Designing a minibinder for a thioesterase domain-containing protein

The target is a thioesterase domain-containing protein from Endopterygota: MASRGLELVKTAIEKTLKTKTWGSFLKNLEVLSADKGNCTAEFTVQEEQLNYGGSLHGGCTCSLVDSVSTYALMTHAKNPHPGVSVDLHVSFIKAALPGEVITIEAKTKKLGRTLAFLDVEIFKKKDGSLIARGSHTKFVGFD

The starting minibinder: SGPRRRLRVEGKDVEFQLHDVYIDEDGDLIFEISLWYDGEKYFVSLIYDPRTGEKEVNFKNIDEKIPPLVRRAARVIFDRLLREYKREHGL

Structure prediction before any mutation:
């Protein structure tokens, strides 16, 4: 049986995919676990996400950091609001190629009254090599 | 996850399911539940501070307005779960 957090996150993804907004890359995302401020997902690199040089586009990597860290935050019991991004920082370490599966691991590093600090690491599933590292700061100080 | 439980709140049928109970790093008691009313499902975190007795109810349905009855039902559920927790732990 899926956890409550996993069900919550999968529902949020389904709602996003029903809109004509940014998020079509989520079709290739499989959330494996989501609970207590953490989220682990896998993403399959396909042709739609490639840069000119034939690797996963850096913009898509940024979108994965943004989205999966937000899903992690959504599962935190004390998160009163989904928040808005204040800062997104991504270090690109290694290319991901078409057909490769990457693992995105997101954690809520700190949840304060006003700011949430989220960390993300992205690995190749095959050998565990680091693809990217990200940090995401969200404003959550509503009401 | 526990069983899906039924209760009546102000003459209306409400169901809930307890998924997890834990003490977080701040020492707060957390109940994670699902709540069903009128064909809608709500994801709710119930936070109890044992030092002050303060209770907080966080709904995760970001894009939905929460009916007042559902908010009151969450409080009824919270009180029941807290009473059960205290009895089970000799408090």
């Amino acid at each position: 049986m899926a956890s409550r957090g996993l069900e919550l996150v999968k529902t949020a993804i389904e709602k996003t995919l029903k809109t004509k907004t940014w998020g079509s890359f989520l079709k290739n995302l499989e959330v494996l676990s989501a609970d207590k401020g953490n989220c682990t997902a896998e993403f399959t690199v396909q042709e739609e996400q490639l840069n000119y040089g034939g690797s996963l586009h850096g913009g898509c990597t940024c979108s994965l950091v943004d989205s999966v860290s937000t899903y992690a935050l959504m599962t935190h019991a004390k998160n009163p609001h989904p928040g808005v991004s204040v800062d997104l920082h991504v270090s690109f370490i290694k290319a991901a190629l078409p057909g490769e599966v990457i693992t995105i691991e997101a954690k809520t590093k700190k949840l304060g009254r006003t700011l949430a600090f989220l960390d993300v690491e992205i690995f190749k599933k095959k050998d565990g090599s680091l693809i990217a590292r990200g940090s995401h700061t969200k404003f959550v100080g509503f009401d | 996850s526990g069983p899906r439980r039924r209760l009546r709140v102000e003459g209306k049928d409400v169901e809930f399911q307890l998924h997890d109970v834990y003490i977080d790093e701040d020492g707060d008691l957390i109940f994670e539940i699902s709540l069903w009313y009128d064909g809608e499902k709500y994801f709710v975190s119930l936070i109890y501070d044992p030092r002050t007795g303060e209770k907080e109810v966080n709904f995760k349905n970001i894009d939905e307005k929460i009916p007042p009855l559902v908010r009151r039902a969450a409080r009824v559920i919270f009180d029941r779960l807290l009473r059960e927790y205290k009895r089970e732990h000799g408090l």

Every complex described here is a computer model, and every binding outcome is a prediction rather than a measurement.

1. The first trial puts tyrosine in place of the binder's Ile62, a loop residue resting against the target's Pro82. The design ranks higher and becomes the template, the best design so far and the basis for the next replacement. Tyr62 lies against target residues Met74, Pro80, His81 and Pro82, and the binder's Val44 backbone gains a hydrogen bond to the target's Arg4. The broad ring probably covers this patch better than isoleucine can.

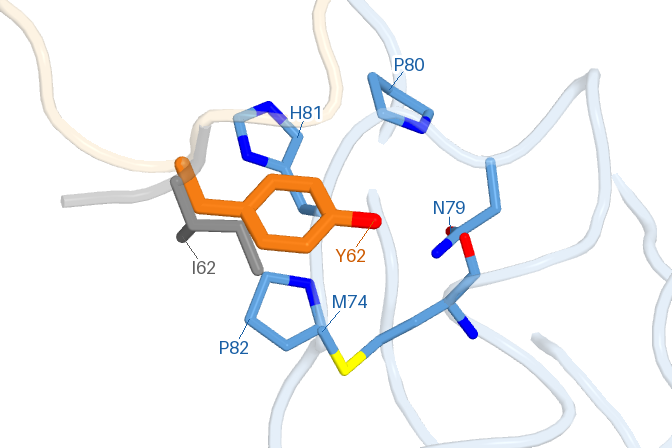
Tyrosine (new, orange) in place of Ile62 (old, gray), with target residues Met74, Asn79, Pro80, His81 and Pro82 in blue. Here and below, any dashes link polar atoms that lie close in one sampled model; the text follows the consensus of the predictions, so the two can differ.

2. Aspartate goes in place of the binder's Glu32, a strand residue that forms a salt bridge with the target's Arg4. Predicted affinity holds steady, and the template stays. Asp32 keeps the bridge, though it sits near the like-charged Asp35 of the target. A shorter acid apparently reaches the arginine well enough.

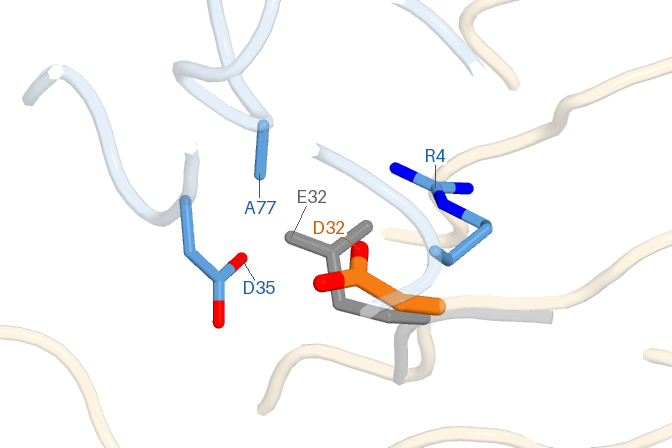
Aspartate in place of Glu32, with target Arg4, Asp35 and Ala77.

3. Next is alanine in place of Ser45, which sits on a binder strand against the target's Ala77. The predicted effect is neutral, so serine remains. Alanine makes the same contact, suggesting that the hydroxyl adds little here.

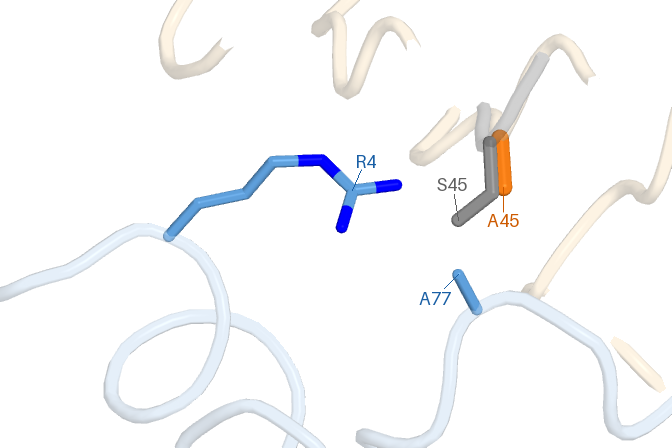
Alanine in place of Ser45, with target Arg4 and Ala77.

4. The binder's loop residue Lys60 touches the target's Leu8 and Ala77 and hydrogen-bonds to the backbone of His76 and Asn79. With serine in place of Lys60, the design ranks lower and is set aside. The binder docks differently, bringing Ser60 to target residues Asp87, Phe117, Ser135 and Thr137. Serine is probably too short to hold the original site.

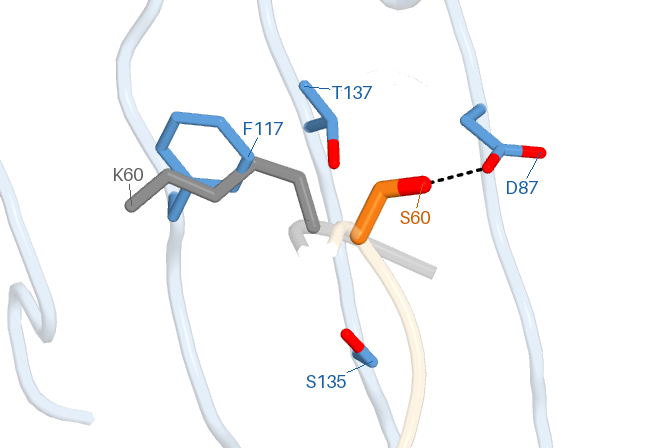
Serine in place of Lys60, with the old binder overlaid on the new pose beside target Asp87, Phe117, Ser135 and Thr137.

5. This trial puts tyrosine in place of Phe16, a binder strand residue with no consistent target contact. The ranking is essentially unchanged, as is the template. Tyr16 also stays clear of the target, which likely explains why its hydroxyl makes no difference.

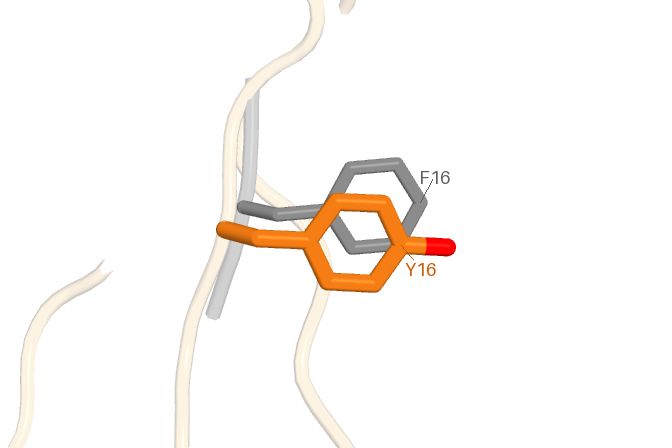
Tyrosine in place of Phe16, with no target residue near enough to show.

6. Glutamine in place of the binder's Glu32 removes the charge that pairs with the target's Arg4. There is no predicted gain or loss, and glutamate stays. Gln32 still lies against Arg4 and hydrogen-bonds to it, so a neutral polar partner seems sufficient.

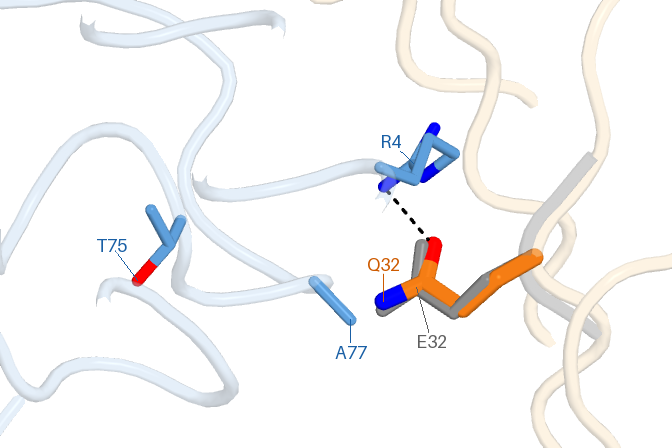
Glutamine in place of Glu32, with target Arg4, Thr75 and Ala77.

7. Tyrosine goes in place of Lys41, a binder strand residue salt-bridged to the target's Glu7. The design ranks about level with the template, which is retained. Tyr41 only grazes Glu7, suggesting that the bridge is not essential.

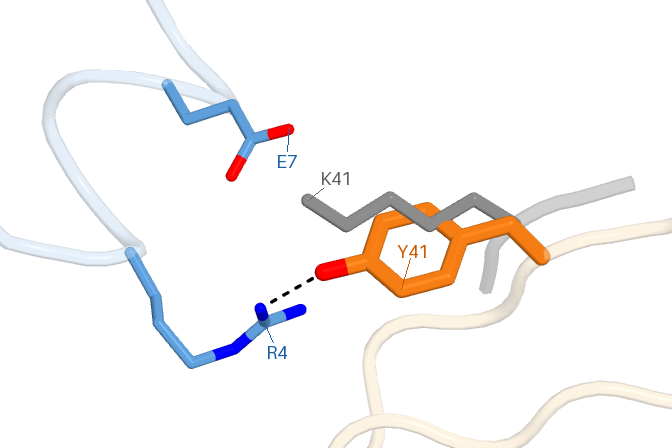
Tyrosine in place of Lys41, with target Arg4 and Glu7.

8. Arginine in place of the binder's Glu32 reverses the charge facing the target's Arg4. The predicted loss is large, and the replacement is dropped. The model finds no reliable way to dock this variant. Since acids and a neutral amide all fit here, the likely problem is a long, positive side chain crowding and repelling Arg4.

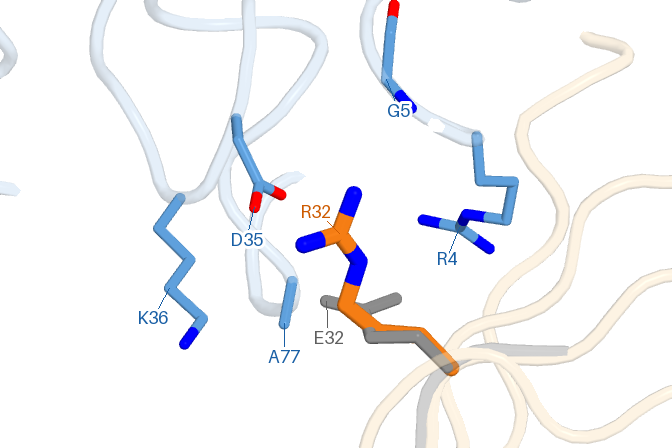
Arginine in place of Glu32, overlaid on the earlier pose, with target Arg4, Gly5, Asp35, Lys36 and Ala77.

9. Now comes glutamine in place of the binder's Lys60, whose tip bonds to the target's backbone at His76 and Asn79. Predicted affinity rises sharply, making this the new template. Gln60 keeps the contact with Leu8 and hydrogen-bonds to Arg4 and the backbone of Met74 and His76, while the binder's Asn58 picks up the target's Asn79 backbone. An amide can both donate and accept hydrogen bonds, which probably suits a site offering backbone groups and an arginine. It also removes a positive charge near Arg4.

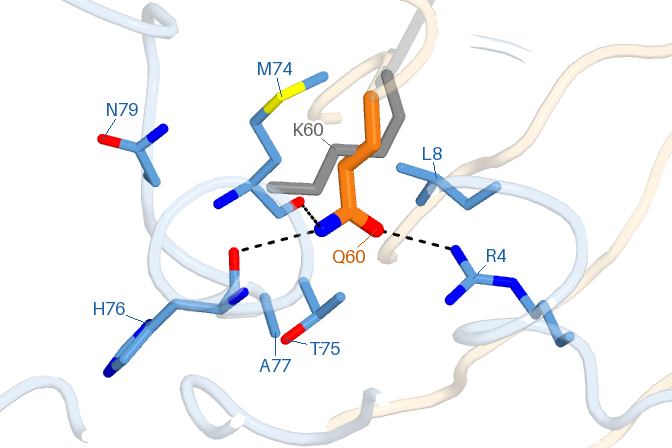
Glutamine in place of Lys60, with target Arg4, Leu8, Met74, Thr75, His76, Ala77 and Asn79.

10. The binder's strand residue Ile33 hydrogen-bonds to the target's Arg4 through its backbone. With tyrosine in place of Ile33, the design ranks far worse and is discarded. That bond survives, but the one from the binder's Asn58 to the target's Asn79 disappears. The contacts explain little, though the bulky ring may disturb the binder's own packing.

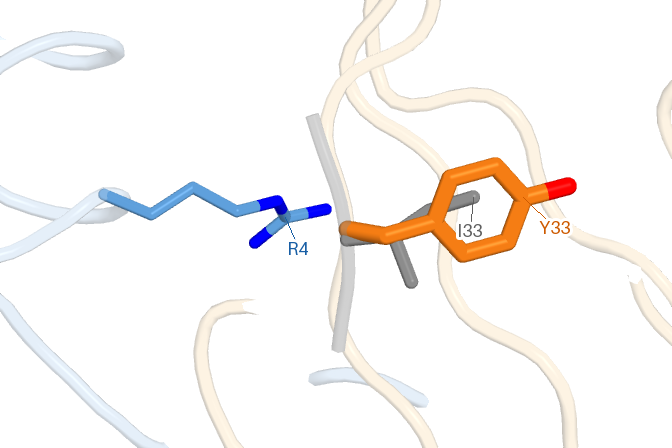
Tyrosine in place of Ile33, with target Arg4.

11. Lysine goes in place of the binder's Tyr62. In the current template, this residue covers the target's Met74 and Pro80 through Pro82, and hydrogen-bonds to Met74 and Asn79. The predicted effect is strongly negative, so tyrosine stays. Lys62 merely brushes Pro80. The binder also loses its backbone bonds to the target's Arg4 and the bond from Gln60 to Met74, suggesting that the ring steadies neighboring contacts too.

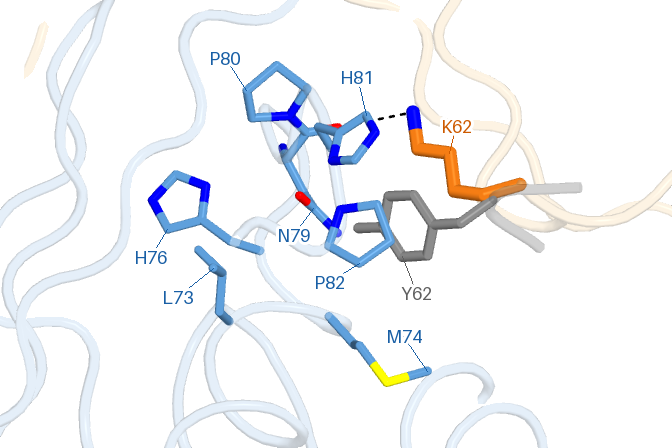
Lysine in place of Tyr62, with target Leu73, Met74, His76 and Asn79 through Pro82.

12. Valine in place of the binder's Tyr62 sets a small, branched side chain where the ring meets the target's Met74 and Pro80 through Pro82. Predicted affinity falls steeply, and the template stands. Val62 makes no lasting contact with the target, probably because it lacks the reach.

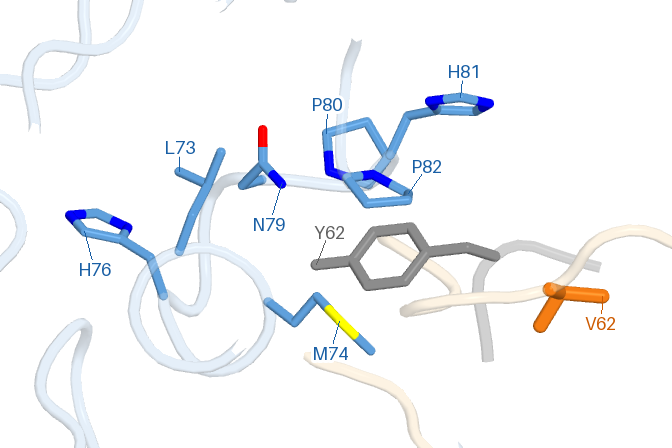
Valine in place of Tyr62, with target Leu73, Met74, His76 and Asn79 through Pro82.

13. This trial puts tryptophan in place of the binder's Ser45, next to the target's Ala77. The variant ranks far lower and is not kept. Trp45 touches the target's Thr75 as well as Ala77, but Arg4 loses its salt bridge to the binder's Glu32 and its bonds to the Ile33 and Val44 backbone. A space that accepts serine or alanine seems too tight for this ring.

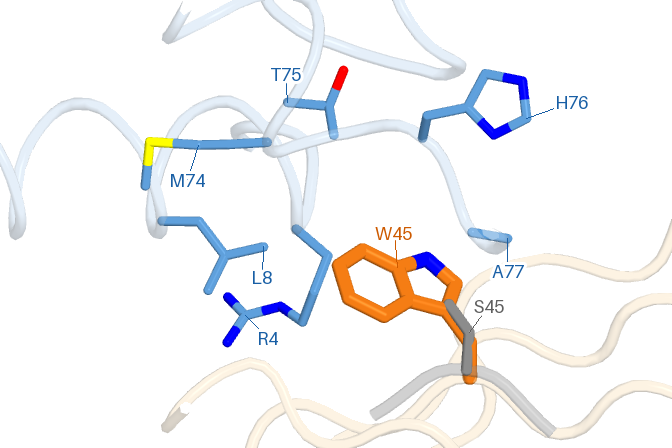
Tryptophan in place of Ser45, with target Arg4, Leu8 and Met74 through Ala77.

14. Leucine goes in place of the binder's Tyr62, which both covers and hydrogen-bonds to the target patch around Met74 and Asn79. A large predicted loss leaves the template as it is. Leu62 touches the target's Ala12, Met74 and Pro82, but makes no hydrogen bonds and misses Pro80 and His81. Taken with isoleucine, valine and lysine, this suggests that tyrosine's combination of flat ring and hydroxyl matters more than hydrophobicity or length alone.

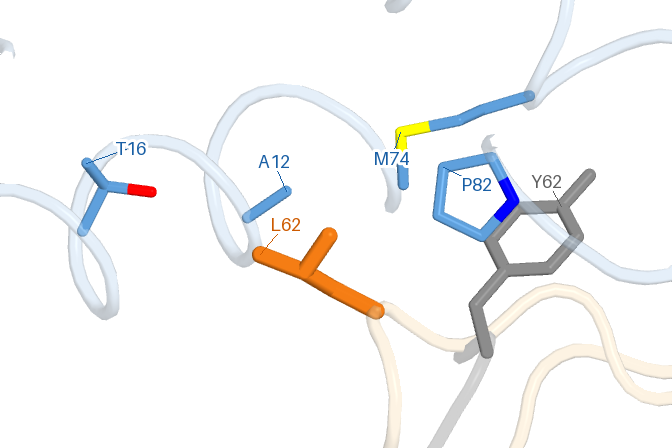
Leucine in place of Tyr62, with the old binder overlaid on the new pose beside target Ala12, Thr16, Met74 and Pro82.

15. Next is asparagine in place of His19, a binder strand residue lying against the target's Arg4. The result is a predicted gain, and the replacement joins the template. Asn19 touches the same arginine, so the contacts do not reveal why. A smaller polar group may simply fit beside it more comfortably.

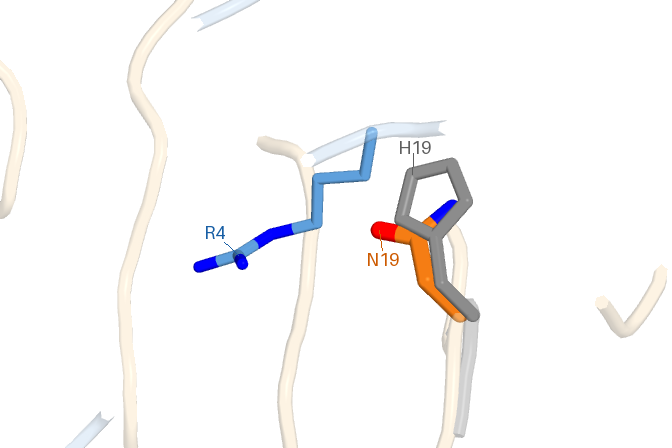
Asparagine in place of His19, with target Arg4.

16. Serine goes in place of the binder's Ile33, whose backbone bonds to the target's Arg4. The design ranks about the same, and isoleucine is retained. The bond persists, as it did with tyrosine, so the trouble with that ring was more likely its bulk than the loss of isoleucine.

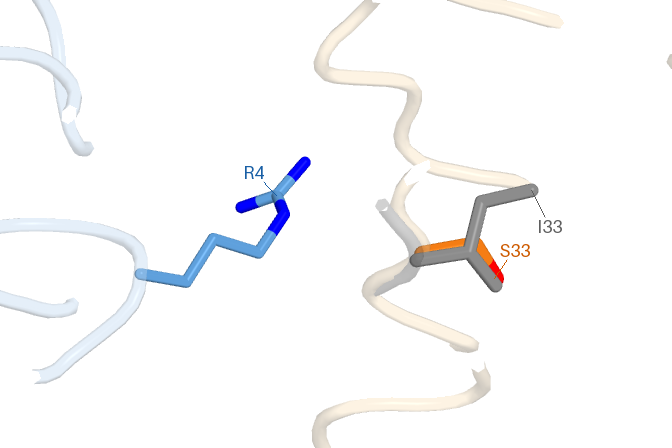
Serine in place of Ile33, with target Arg4.

17. Asparagine in place of the binder's Gln60 shortens the side chain that hydrogen-bonds to the target's Arg4, Met74 and His76. Predicted affinity falls a long way, so glutamine stays. Asn60 only skims these residues, and the binder's Asn19 and Ile33 also lose their contacts with Arg4. The amide apparently needs glutamine's full length, in keeping with the predicted loss for serine.

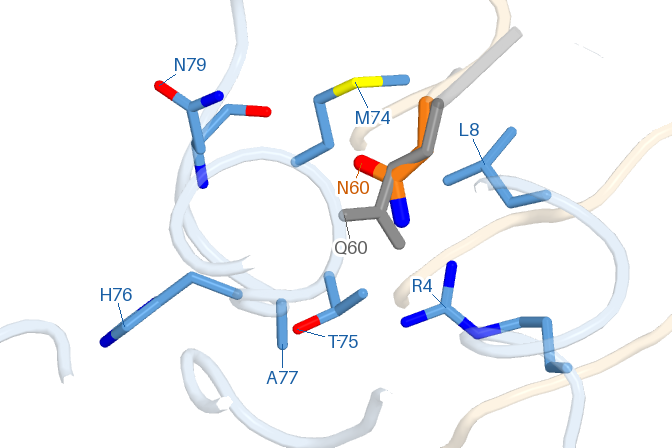
Asparagine in place of Gln60, with target Arg4, Leu8, Met74 through Ala77 and Asn79.

18. The binder's Lys41 leans on the target's Glu7 and forms a salt bridge with it. With isoleucine in place of Lys41, the predicted effect is strongly negative, and lysine is kept. Ile41 hardly reaches Glu7. Tyrosine gave up the same bridge without penalty in an earlier template, so the lost charge is an incomplete explanation. A branched, wholly nonpolar side chain may suit this spot poorly.

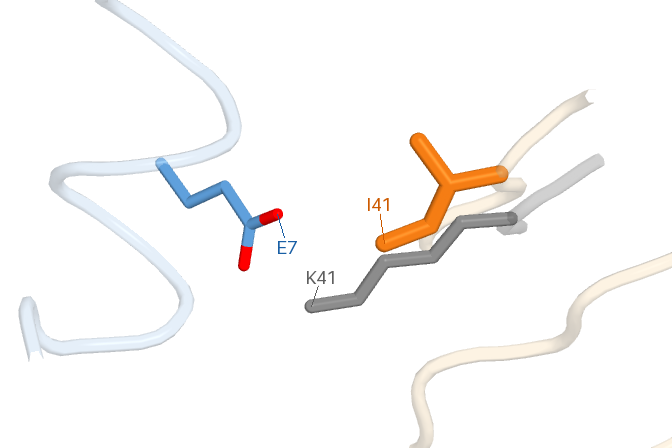
Isoleucine in place of Lys41, with target Glu7.

19. Glutamine in place of the binder's Glu32 returns on the current template, where the acid pairs with the target's Arg4 but also sits near its Asp35. Predicted affinity is again unmoved, and glutamate stays. Gln32 still rests against Arg4. Losing the attraction to Arg4 may be offset by losing the repulsion from Asp35.

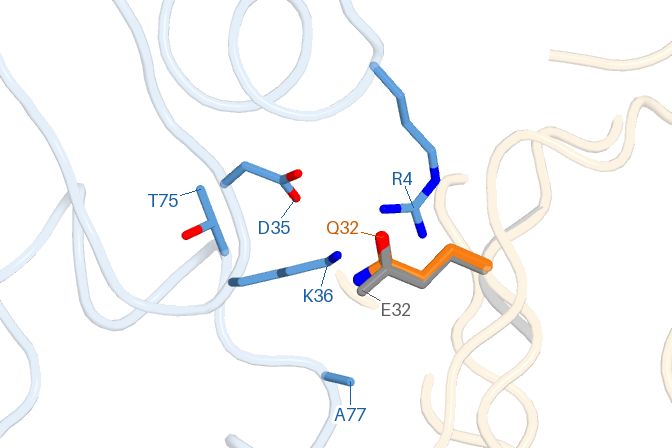
Glutamine in place of Glu32, with target Arg4, Asp35, Lys36, Thr75 and Ala77.

The best design comes from trial 15. It carries Asn19, Gln60 and Tyr62, ranks far higher than the starting minibinder, and has a confidently predicted interface.

Its sequence: SGPRRRLRVEGKDVEFQLNDVYIDEDGDLIFEISLWYDGEKYFVSLIYDPRTGEKEVNFQNYDEKIPPLVRRAARVIFDRLLREYKREHGL

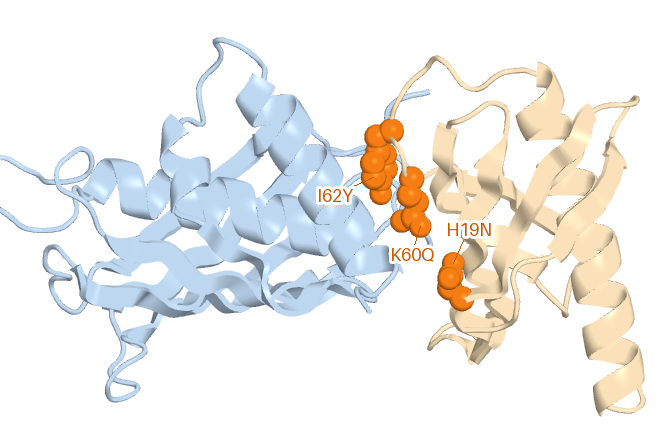
The final complex, with the target in pale blue, the binder in pale orange and the replaced side chains as orange spheres.

The predictions favor a binder that grips the target's Arg4 and its Met74 to Pro82 stretch together. Binder position 60 links them and does best with glutamine, an amide long enough to reach both. Position 62 favors tyrosine, whose ring covers Met74, Pro80, His81 and Pro82 while it hydrogen-bonds nearby. Around Arg4, the models favor asparagine over histidine at binder position 19, an acid or glutamine at 32, and backbone hydrogen bonds from 33 and 44. Position 45 suits a small side chain, and 41 accepts lysine or tyrosine.

Other modeled contacts were never varied, so their importance is untested. The binder's Asp24, Asp26 and Asp28 pair with the target's Lys78, and its Asp20 with Lys36. Its Phe43 lies against the target's Arg4, Glu7 and Leu8, and its Asn58 bonds to the backbone of Ala77 and Asn79.

On the binder, the predictions argue against arginine at 32, bulky rings at 33 and 45, isoleucine at 41, short side chains at 60, and aliphatic residues or lysine at 62.